# An antibody Fv against ribosomal protein uS17

The surface this antibody covers on uS17, a protein of the bacterial small ribosomal subunit, is a group of strands and neighbouring loops where charged side chains mingle with hydrophobic ones.

Target sequence: MPESTTSADDTAAEIAEDRPARKVREGIVTSNGMDKTVAVSFTQQVSHRAYTKAVRRTKRLYVHDEENTLNVGDRVRVVETRPLSKNKRWRLLEILERAR

Starting heavy and light chains: VH: QVQLVQSGAEVRKPGASVTVSCKTSGYLFTIYAIVWVRQAPGQGLEWMGVIYIHDGDTYFAQKFKGRVTLTRDTSTSTVFMELSSLRSDDTAIYYCARQGYTIIRGYAFFYFEFWGQGTLVTVSS VL: DIVMTQSPLSLPVTPGEAASISCRSSQSLLARHGVNALDWYLQKPGQSPQLLIYLGSNLYTGVPHRFSGSGSGTEFTLKISRVEAEDVGVYYCMQSWGDPTFGQGTKVEIK

The predicted pose of the binder on its target:
């Protein structure tokens, strides 16, 4: 069925993802052992439906680092790209602070 | 100060390829994307595609997919645009531009803030 | 592709006059948080384009304050409060909601 190949992933990528607004996250590089890929952790507050207080969730993003220039502890700003694979991709937008 | 300096004018025959370079200075090369825009003689502007310097990823307007290749050399802070299988209607001035951004409430919005001087590519038999 | 339609295509002006250029898109350019994905560029004779206005109404750094942008959704206007000789050239609107597309251009010239 071509329906599964033209699912929400294709439609969302064409309509929303690459267009005027892309999500931006700021976080810390937590892993750079993979070739040309770093892990970035960020914390977001989410509202708990059963309670009025916000709770914190830590999420990981994977960012392409073609020349392996990012170090663990670097504070970075990253931006959402279109999905070209099973996982969402994030792109380095700015190095806010080098580790040390 | 930000500068984008392009290679000189080129003349090619139909069916050939051409490469235009765009050398940047005055900013950290790896953190800004470079877009390419062309302008046929007496015509308006036409966006061709973008290269994201840090990761090397590229995205092209549908019209140019399969004929345009964008690459970069971080050691020289230079972007290269190659257009293959040239036709006479590819005669145009080709511009590179740095893609700037603004962040509004956690979302990025993009625009083209610094432009190269343009490179005339003439395709004639 | 999103079609951008400018009017007028030619705009002769007397120095000191106000000028107004219209840009219409084939779909809304309104994005998240009320942001309009519409920019204005000026291409002076023999020069490359330069950014004037980004995201509907924001004046780019170094651009004279006689330039302003307004509008939302599908209709946008660039105004020049008092045209100067250095303002001659072709003005383009561009949408960045989708893959960027430009209007046909509006040629402003001194009459």
């Amino acid at each position: 069925m071509p329906e599964s190949t033209t699912s929400a992933d294709d439609t969302a990528a064409e309509i929303a993802e690459d267009r005027p607004a892309r999500k931006v996250r700021e976080g810390i590089v937590t892993s750079n052992g993979m070739d040309k890929t770093v892990a970035v952790s960020f914390t977001q507050q989410v509202s708990h439906r059963a309670y009025t207080k916000a709770v914190r969730r830590t999420k990981r993003l994977y960012v392409h680092d073609e020349e392996n220039t990012l170090n663990v502890g670097d504070r970075v700003r990253v931006v959402e790209t279109r999905p070209l694979s099973k996982n969402k991709r994030w792109r380095l937008l700015e190095i806010l602070e080098r580790a040390r | 100060q930000v500068q984008l300096v392009q290679s000189g004018a080129e003349v090619r025959k139909p069916g050939a390829s051409v490469t235009v370079s765009c050398k940047t200075s005055g900013y950290l090369f790896t953190i800004y994307a470079i877009v390419w825009v062309r302008q046929a003689p007496g015509q308006g502007l036409e966006w061709m595609g973008v290269i994201y310097i840090h990761d090397g990823d590229t995205y092209f307007a549908q019209k140019f997919k399969g004929r345009v290749t964008l690459t970069r050399d971080t050691s020289t802070s230079t972007v290269f645009m190659e257009l293959s299988s040239l036709r006479s209607d590819d005669t145009a001035i080709y511009y590179c531009a740095r893609q700037g951004y603004t962040i509004i409430r956690g979302y990025a919005f993009f625009y083209f803030e610094f432009w190269g001087q343009g490179t005339l590519v003439t395709v004639s038999s | 592709d999103i079609v951008m339609t400018q009017s007028p295509l030619s705009l002769p002006v007397t120095p000191g006059e106000a000028a107004s250029i219209s840009c219409r898109s084939s779909q809304s350019l309104l994005a998240r948080h009320g942001v309009n994905a519409l920019d204005w560029y000026l291409q002076k004779p023999g020069q490359s384009p330069q950014l004037l206005i980004y995201l509907g109404s924001n004046l780019y750094t170094g651009v004279p304050h006689r330039f302003s942008g307004s509008g939302s959704g599908t209709e946008f206007t660039l105004k020049i409060s008092r045209v100067e000789a250095e303002d001659v050239g072709v003005y383009y609107c561009m949408q960045s909601w989708g893959d960027p597309t430009f209007g046909q251009g509006t040629k402003v010239e001194i009459k």

Numbering is sequential along each chain, with no antibody scheme applied. Binder residues are marked heavy or light, and all others belong to the target. Every structure here is computed, and the binding outcomes are judged from those models, with nothing measured.

At the start, heavy CDR-H2 lies against target H64, D65 and R91. Heavy CDR-H3 runs along the R22–V24 strand and reaches L93 and E94, while light CDR-L3 meets R19 and P20.

## CDR-H3 and CDR-L3

Q: What do heavy F109→I and light G98→A do to the predicted strength of the complex?

A: They weaken it. Neither original residue has a consistent target contact, and the variant cannot be placed on the target with confidence. The contacts do not explain the loss or single out either substitution. The starting design remains the running best.

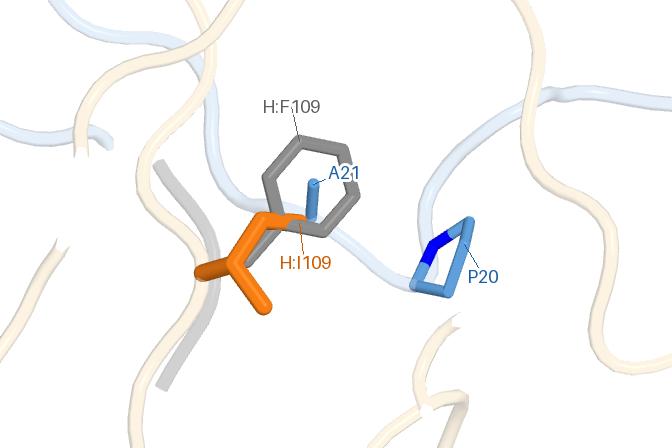
Heavy F109→I near target P20 and A21, with the old side chain gray, the new one orange and target residues blue. In every panel, a dashed line is a polar contact in that particular model; a bond that most other predictions lack is treated as absent in the text.

Q: Is predicted binding worse or better with heavy Y101→E?

A: Far worse. The tyrosine rests against target L93 and hydrogen bonds to E94, whereas the variant has no reliable pose. Glutamate would remove the ring from the leucine and bring a negative charge near E94, which plausibly accounts for the result. Heavy Y101 stays.

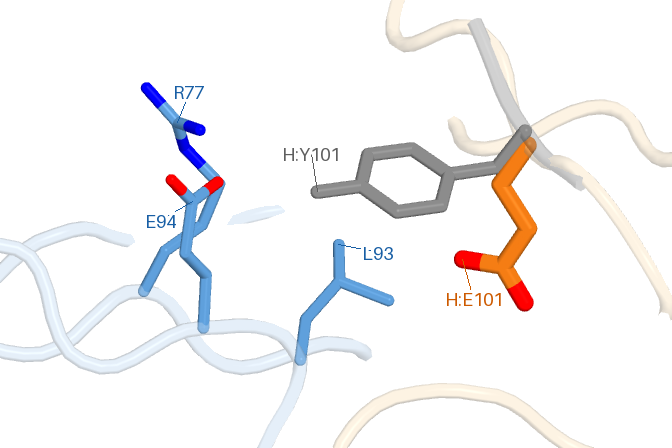
Heavy Y101→E, overlaid on the earlier design's pose, with target R77, L93 and E94.

## The CDRs around target R91, L93 and R19

Q: Is the variant with heavy D55→N and light S96→G predicted to bind better, worse or the same as the running best?

A: Worse. Asparagine still lies against target H64 but, being neutral, loses the aspartate's salt bridge to R91. Nearby, heavy H54 trades its packing against D65 and L92 for R91, and heavy I31 settles against L93. Light position 96 only shifts from grazing R19 to grazing P20. The lost charge pair is a likely cause, though this variant cannot separate the substitutions, and neither is kept.

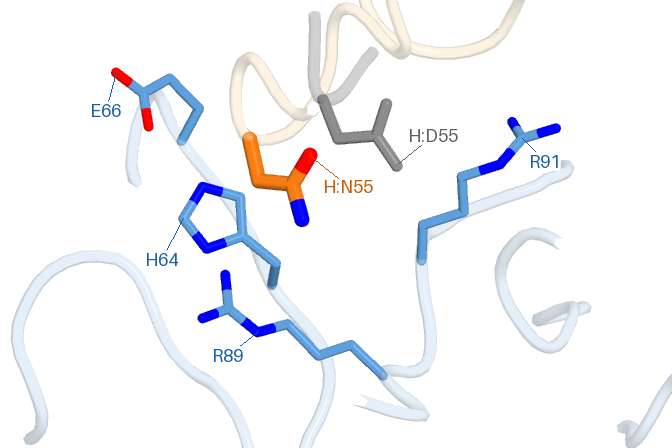
Heavy D55→N with target H64, E66, R89 and R91.

Q: How do heavy I31→L and light G98→D affect the predicted strength of the complex?

A: They strengthen it. In CDR-H1, isoleucine brushes target L93, and leucine brushes both L92 and L93. In CDR-L3, aspartate comes just within reach of R19, where glycine had no lasting contact. Light R32 also gains a salt bridge to D18. Better charge matching along this target loop may help, but the credit belongs to the pair. Both substitutions enter the running best.

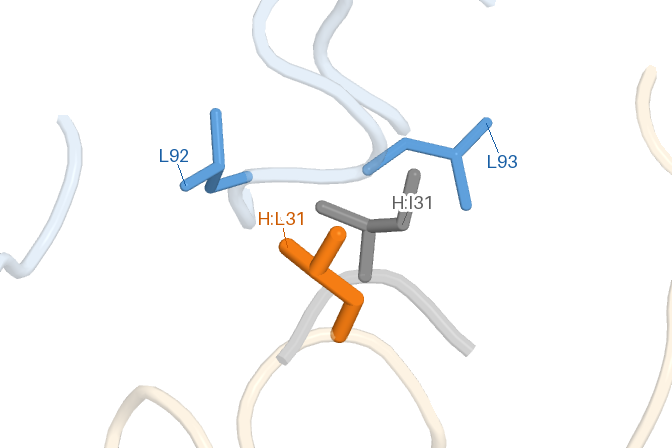
Heavy I31→L beside target L92 and L93.

Q: Is binding expected to be worse or better with heavy Y107→F and light R32→N?

A: Far worse. Phenylalanine keeps the tyrosine's contacts with target A21, R22 and K23. In CDR-L1, however, the arginine lay against D18 and A21 and paired with the charge of D18, while asparagine only skims I15, A16 and R19. The pose shifts: contacts with P20 are lost, as is the hydrogen bond from heavy H54 to D65, despite gains at L92, E94 and R89. Losing the arginine may unsettle the light chain, but the missing tyrosine hydroxyl could also matter. Both substitutions are dropped.

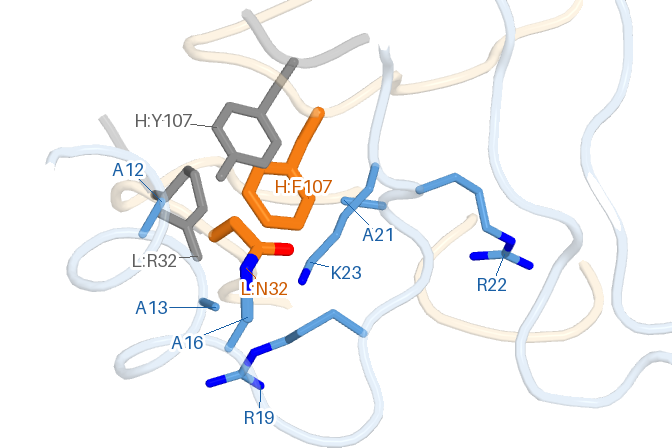
Heavy Y107→F and light R32→N, with target residues including A16, R19, A21, R22 and K23.

Q: Does heavy D55→Q make predicted binding better, worse or the same as the running best?

A: Worse. Glutamine touches target H64 and R91 but forms no salt bridge. With no second substitution involved, this suggests that R91 needs a negative partner here and that contact alone falls short. That also fits the asparagine variant. Heavy D55 stays.

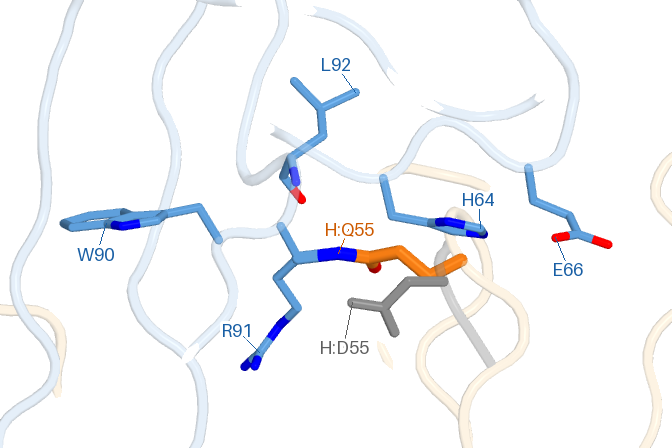
Heavy D55→Q with target H64, E66, W90, R91 and L92.

Q: What happens to the modelled strength of the complex with heavy F110→L and light D98→S?

A: It falls sharply. In the running best, the phenylalanine lies against target R22 and the aspartate is just touching R19. The variant yields no dependable pose. It removes both an aromatic face and a negative charge from beside arginines, and either loss could be responsible. Neither substitution is kept.

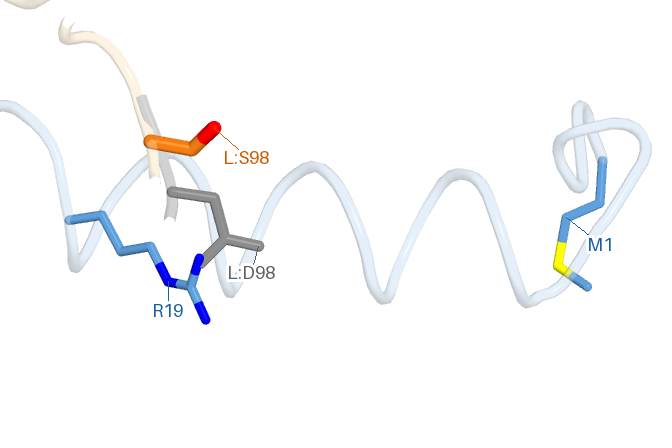
Light D98→S with target M1 and R19.

Q: Is predicted binding worse or better with heavy L31→T?

A: Neither; it is about the same. Threonine keeps a faint contact with target L93 but no longer reaches L92, and heavy H54 loses its hydrogen bond to the H64 backbone. Position 31 appears tolerant, which hints that light G98→D mattered more in the earlier pair. Heavy L31 stays.

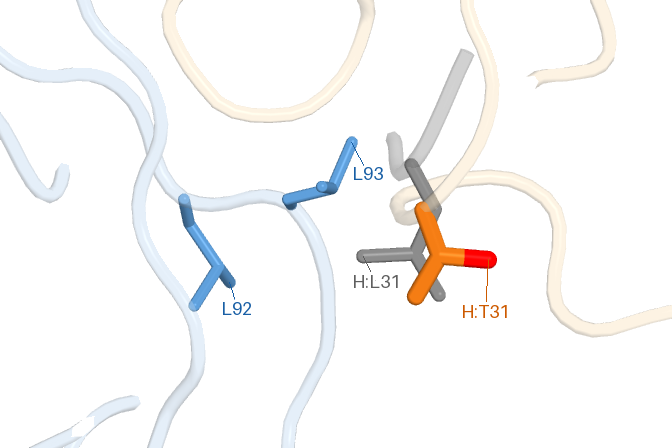
Heavy L31→T beside target L92 and L93.

## CDR-H2 and its neighbours

Q: Is the heavy Y52→L variant expected to bind better, worse or the same as the running best?

A: Far worse. The tyrosine sits against target R91, and with leucine the model finds no convincing placement. An aromatic ring offers arginine a flat face and a possible cation–π interaction, which a branched aliphatic side chain probably cannot replace. Heavy Y52 stays.

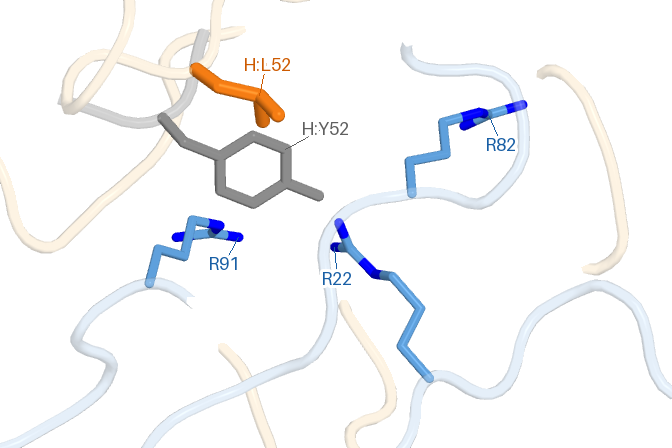
Heavy Y52→L with target R22, R82 and R91.

Q: What do heavy Y59→I and heavy Y107→F do to the predicted strength of the complex?

A: They weaken it. Isoleucine still touches target R82, and phenylalanine still covers A21, R22 and K23, so the contacts offer no clear explanation. Both variants carrying heavy Y107→F fare worse, but each includes another substitution. The tyrosines are retained.

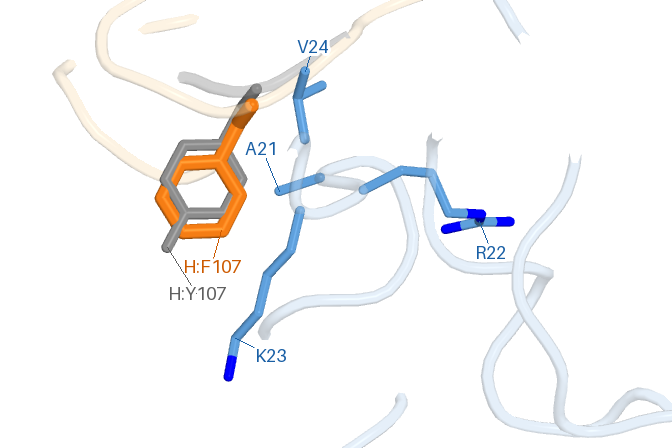
Heavy Y107→F along target A21, R22, K23 and V24.

Q: Is modelled binding worse or better with heavy T30→L?

A: Better. This CDR-H1 threonine has no stable target contact, whereas leucine reaches T69, and neighbouring heavy L31 now sits more firmly against L92. The longer hydrophobic side chain seems to fill unused space at the rim of the interface. Heavy L30 joins the running best.

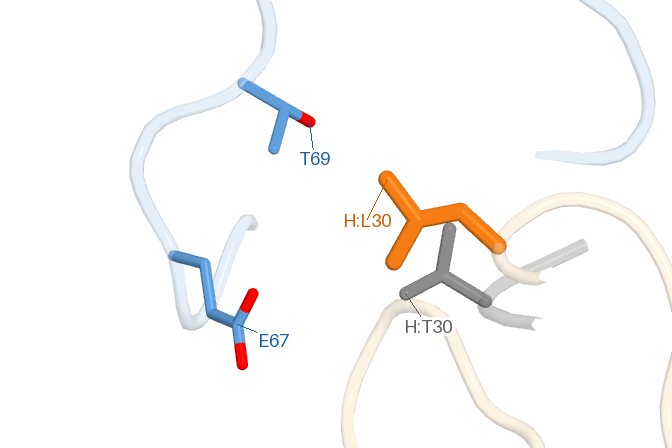
Heavy T30→L near target E67 and T69.

Q: Is the heavy G56→V variant predicted to bind better, worse or the same as the running best?

A: Better. Glycine makes no regular contact, while valine rests against target E66. Heavy R72, in the framework, also gains a salt bridge to E67. Valine may cover the nonpolar stem of the glutamate and steady CDR-H2 against this acidic loop. It is carried forward.

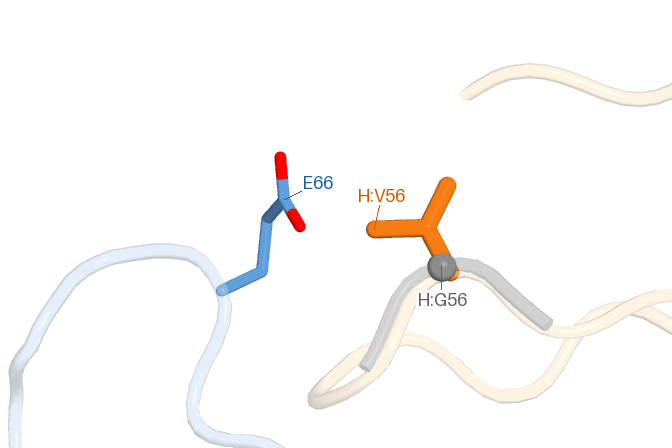
Heavy G56→V beside target E66.

## CDR-H3 and the flanking loops

Q: What does heavy Q99→E do to the predicted strength of the complex?

A: Nothing notable. Neither side chain keeps in touch with the target, so the added charge has no evident partner there. Heavy F110 picks up a contact with L93 without an apparent benefit. The running best keeps heavy Q99.

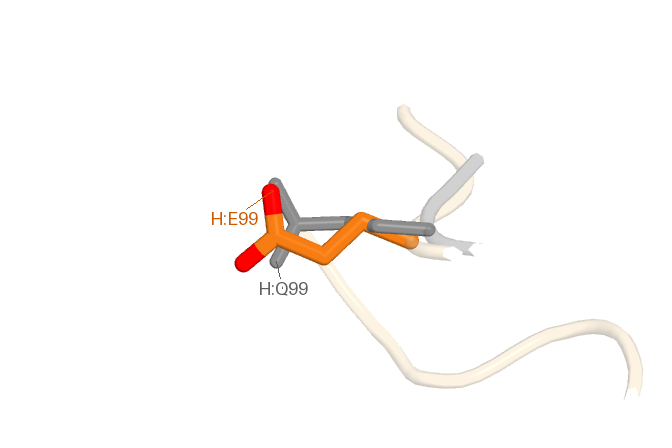
Heavy Q99→E, with no target residue close enough to be drawn.

Q: Is binding expected to be worse or better with heavy Y59→S and heavy Y107→Q?

A: Worse. Serine loses the contact with target R82, and glutamine only grazes R22, K23 and V24 where tyrosine covered A21 through K23. Light S96 gains a backbone hydrogen bond to R19, but heavy F109 leaves P20. The salt bridge from light R32 to D18 also disappears, along with one that light D98 makes to R19 in the running best. Removing both rings appears to loosen the wider interface, though their shares are unknown. Neither substitution is kept.

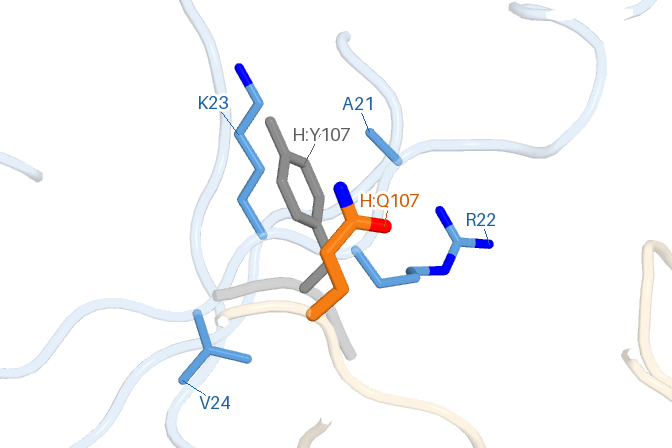
Heavy Y107→Q along target A21, R22, K23 and V24.

Q: With heavy Y59→A and heavy A108→Y, is predicted binding better, worse or the same as the running best?

A: Worse. Alanine at 59 does not reach target R82. Tyrosine at 108 preserves the backbone hydrogen bond to R22 and adds packing against R22, V79 and L93, but heavy F109 loses P20 and A21, and heavy F110 loses R22. The new ring may crowd out its neighbours, although the loss at 59 could equally explain the outcome. Both substitutions are dropped.

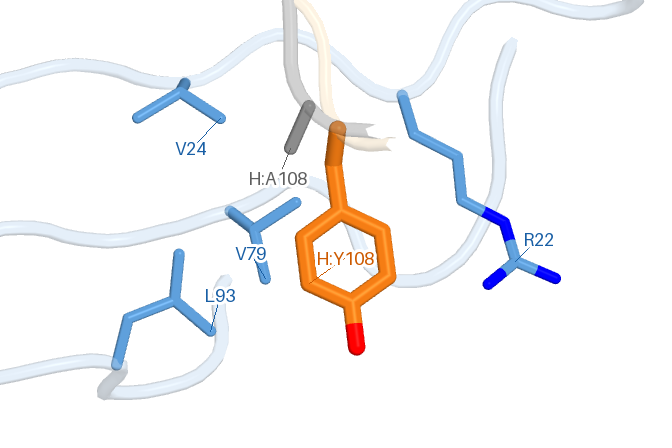
Heavy A108→Y among target R22, V24, V79 and L93.

Q: How does light S96→A affect the predicted strength of the complex?

A: Hardly at all. Serine and alanine both just brush target P20, so the hydroxyl seems to contribute little. Light S96 stays.

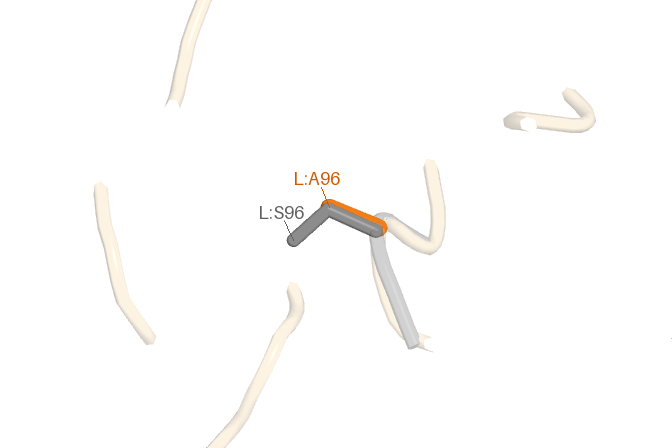
Light S96→A, with no target residue near enough to be drawn.

## What uS17 wants from a binder

The best design overall carries heavy T30→L, I31→L and G56→V with light G98→D. It is predicted to bind far better than the start, and its modelled interface is moderately confident.

Final sequences: VH: QVQLVQSGAEVRKPGASVTVSCKTSGYLFLLYAIVWVRQAPGQGLEWMGVIYIHDVDTYFAQKFKGRVTLTRDTSTSTVFMELSSLRSDDTAIYYCARQGYTIIRGYAFFYFEFWGQGTLVTVSS VL: DIVMTQSPLSLPVTPGEAASISCRSSQSLLARHGVNALDWYLQKPGQSPQLLIYLGSNLYTGVPHRFSGSGSGTEFTLKISRVEAEDVGVYYCMQSWDDPTFGQGTKVEIK

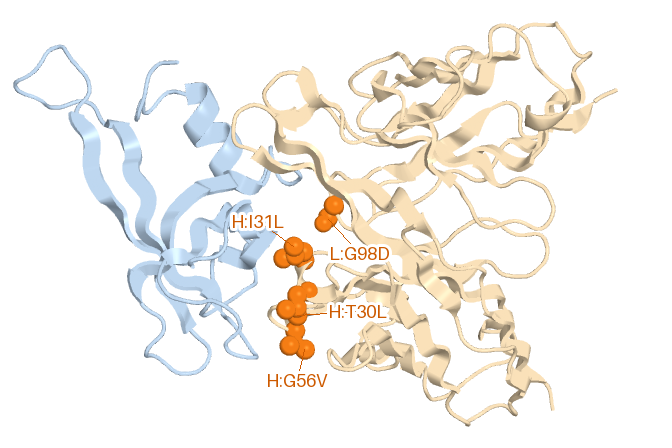
The whole final complex, with the target pale blue, the binder pale orange and side chains that differ from the start shown as orange spheres.

The predictions favor an aromatic ring and negative charge around target R91, supplied by heavy Y52 and D55, with heavy D57 forming a further salt bridge. They also favor heavy Y101, whose ring meets L93 and whose hydroxyl suits E94. At the rim, they favor hydrophobic side chains at heavy 30 and 56, reaching T69 and E66.

Along target D18–V24, the favored design matches charges, with light R32 facing D18 and light D98 facing R19 and R82. Heavy G106 and A108 bond to the strand's backbone, and heavy Y107, F109 and F110 lie against this stretch, while heavy Y59 covers R82. The evidence for these side chains is less direct, since those tested were always changed in pairs.

Heavy 31, heavy 99 and light 96 each tolerate the single substitution tried there. The predictions argue most clearly against neutralizing heavy D55, exchanging heavy Y52 for leucine or placing an acid at heavy 101. More tentatively, they discourage shrinking the other interface aromatics, removing the light chain's charged contacts or adding bulk at heavy 108.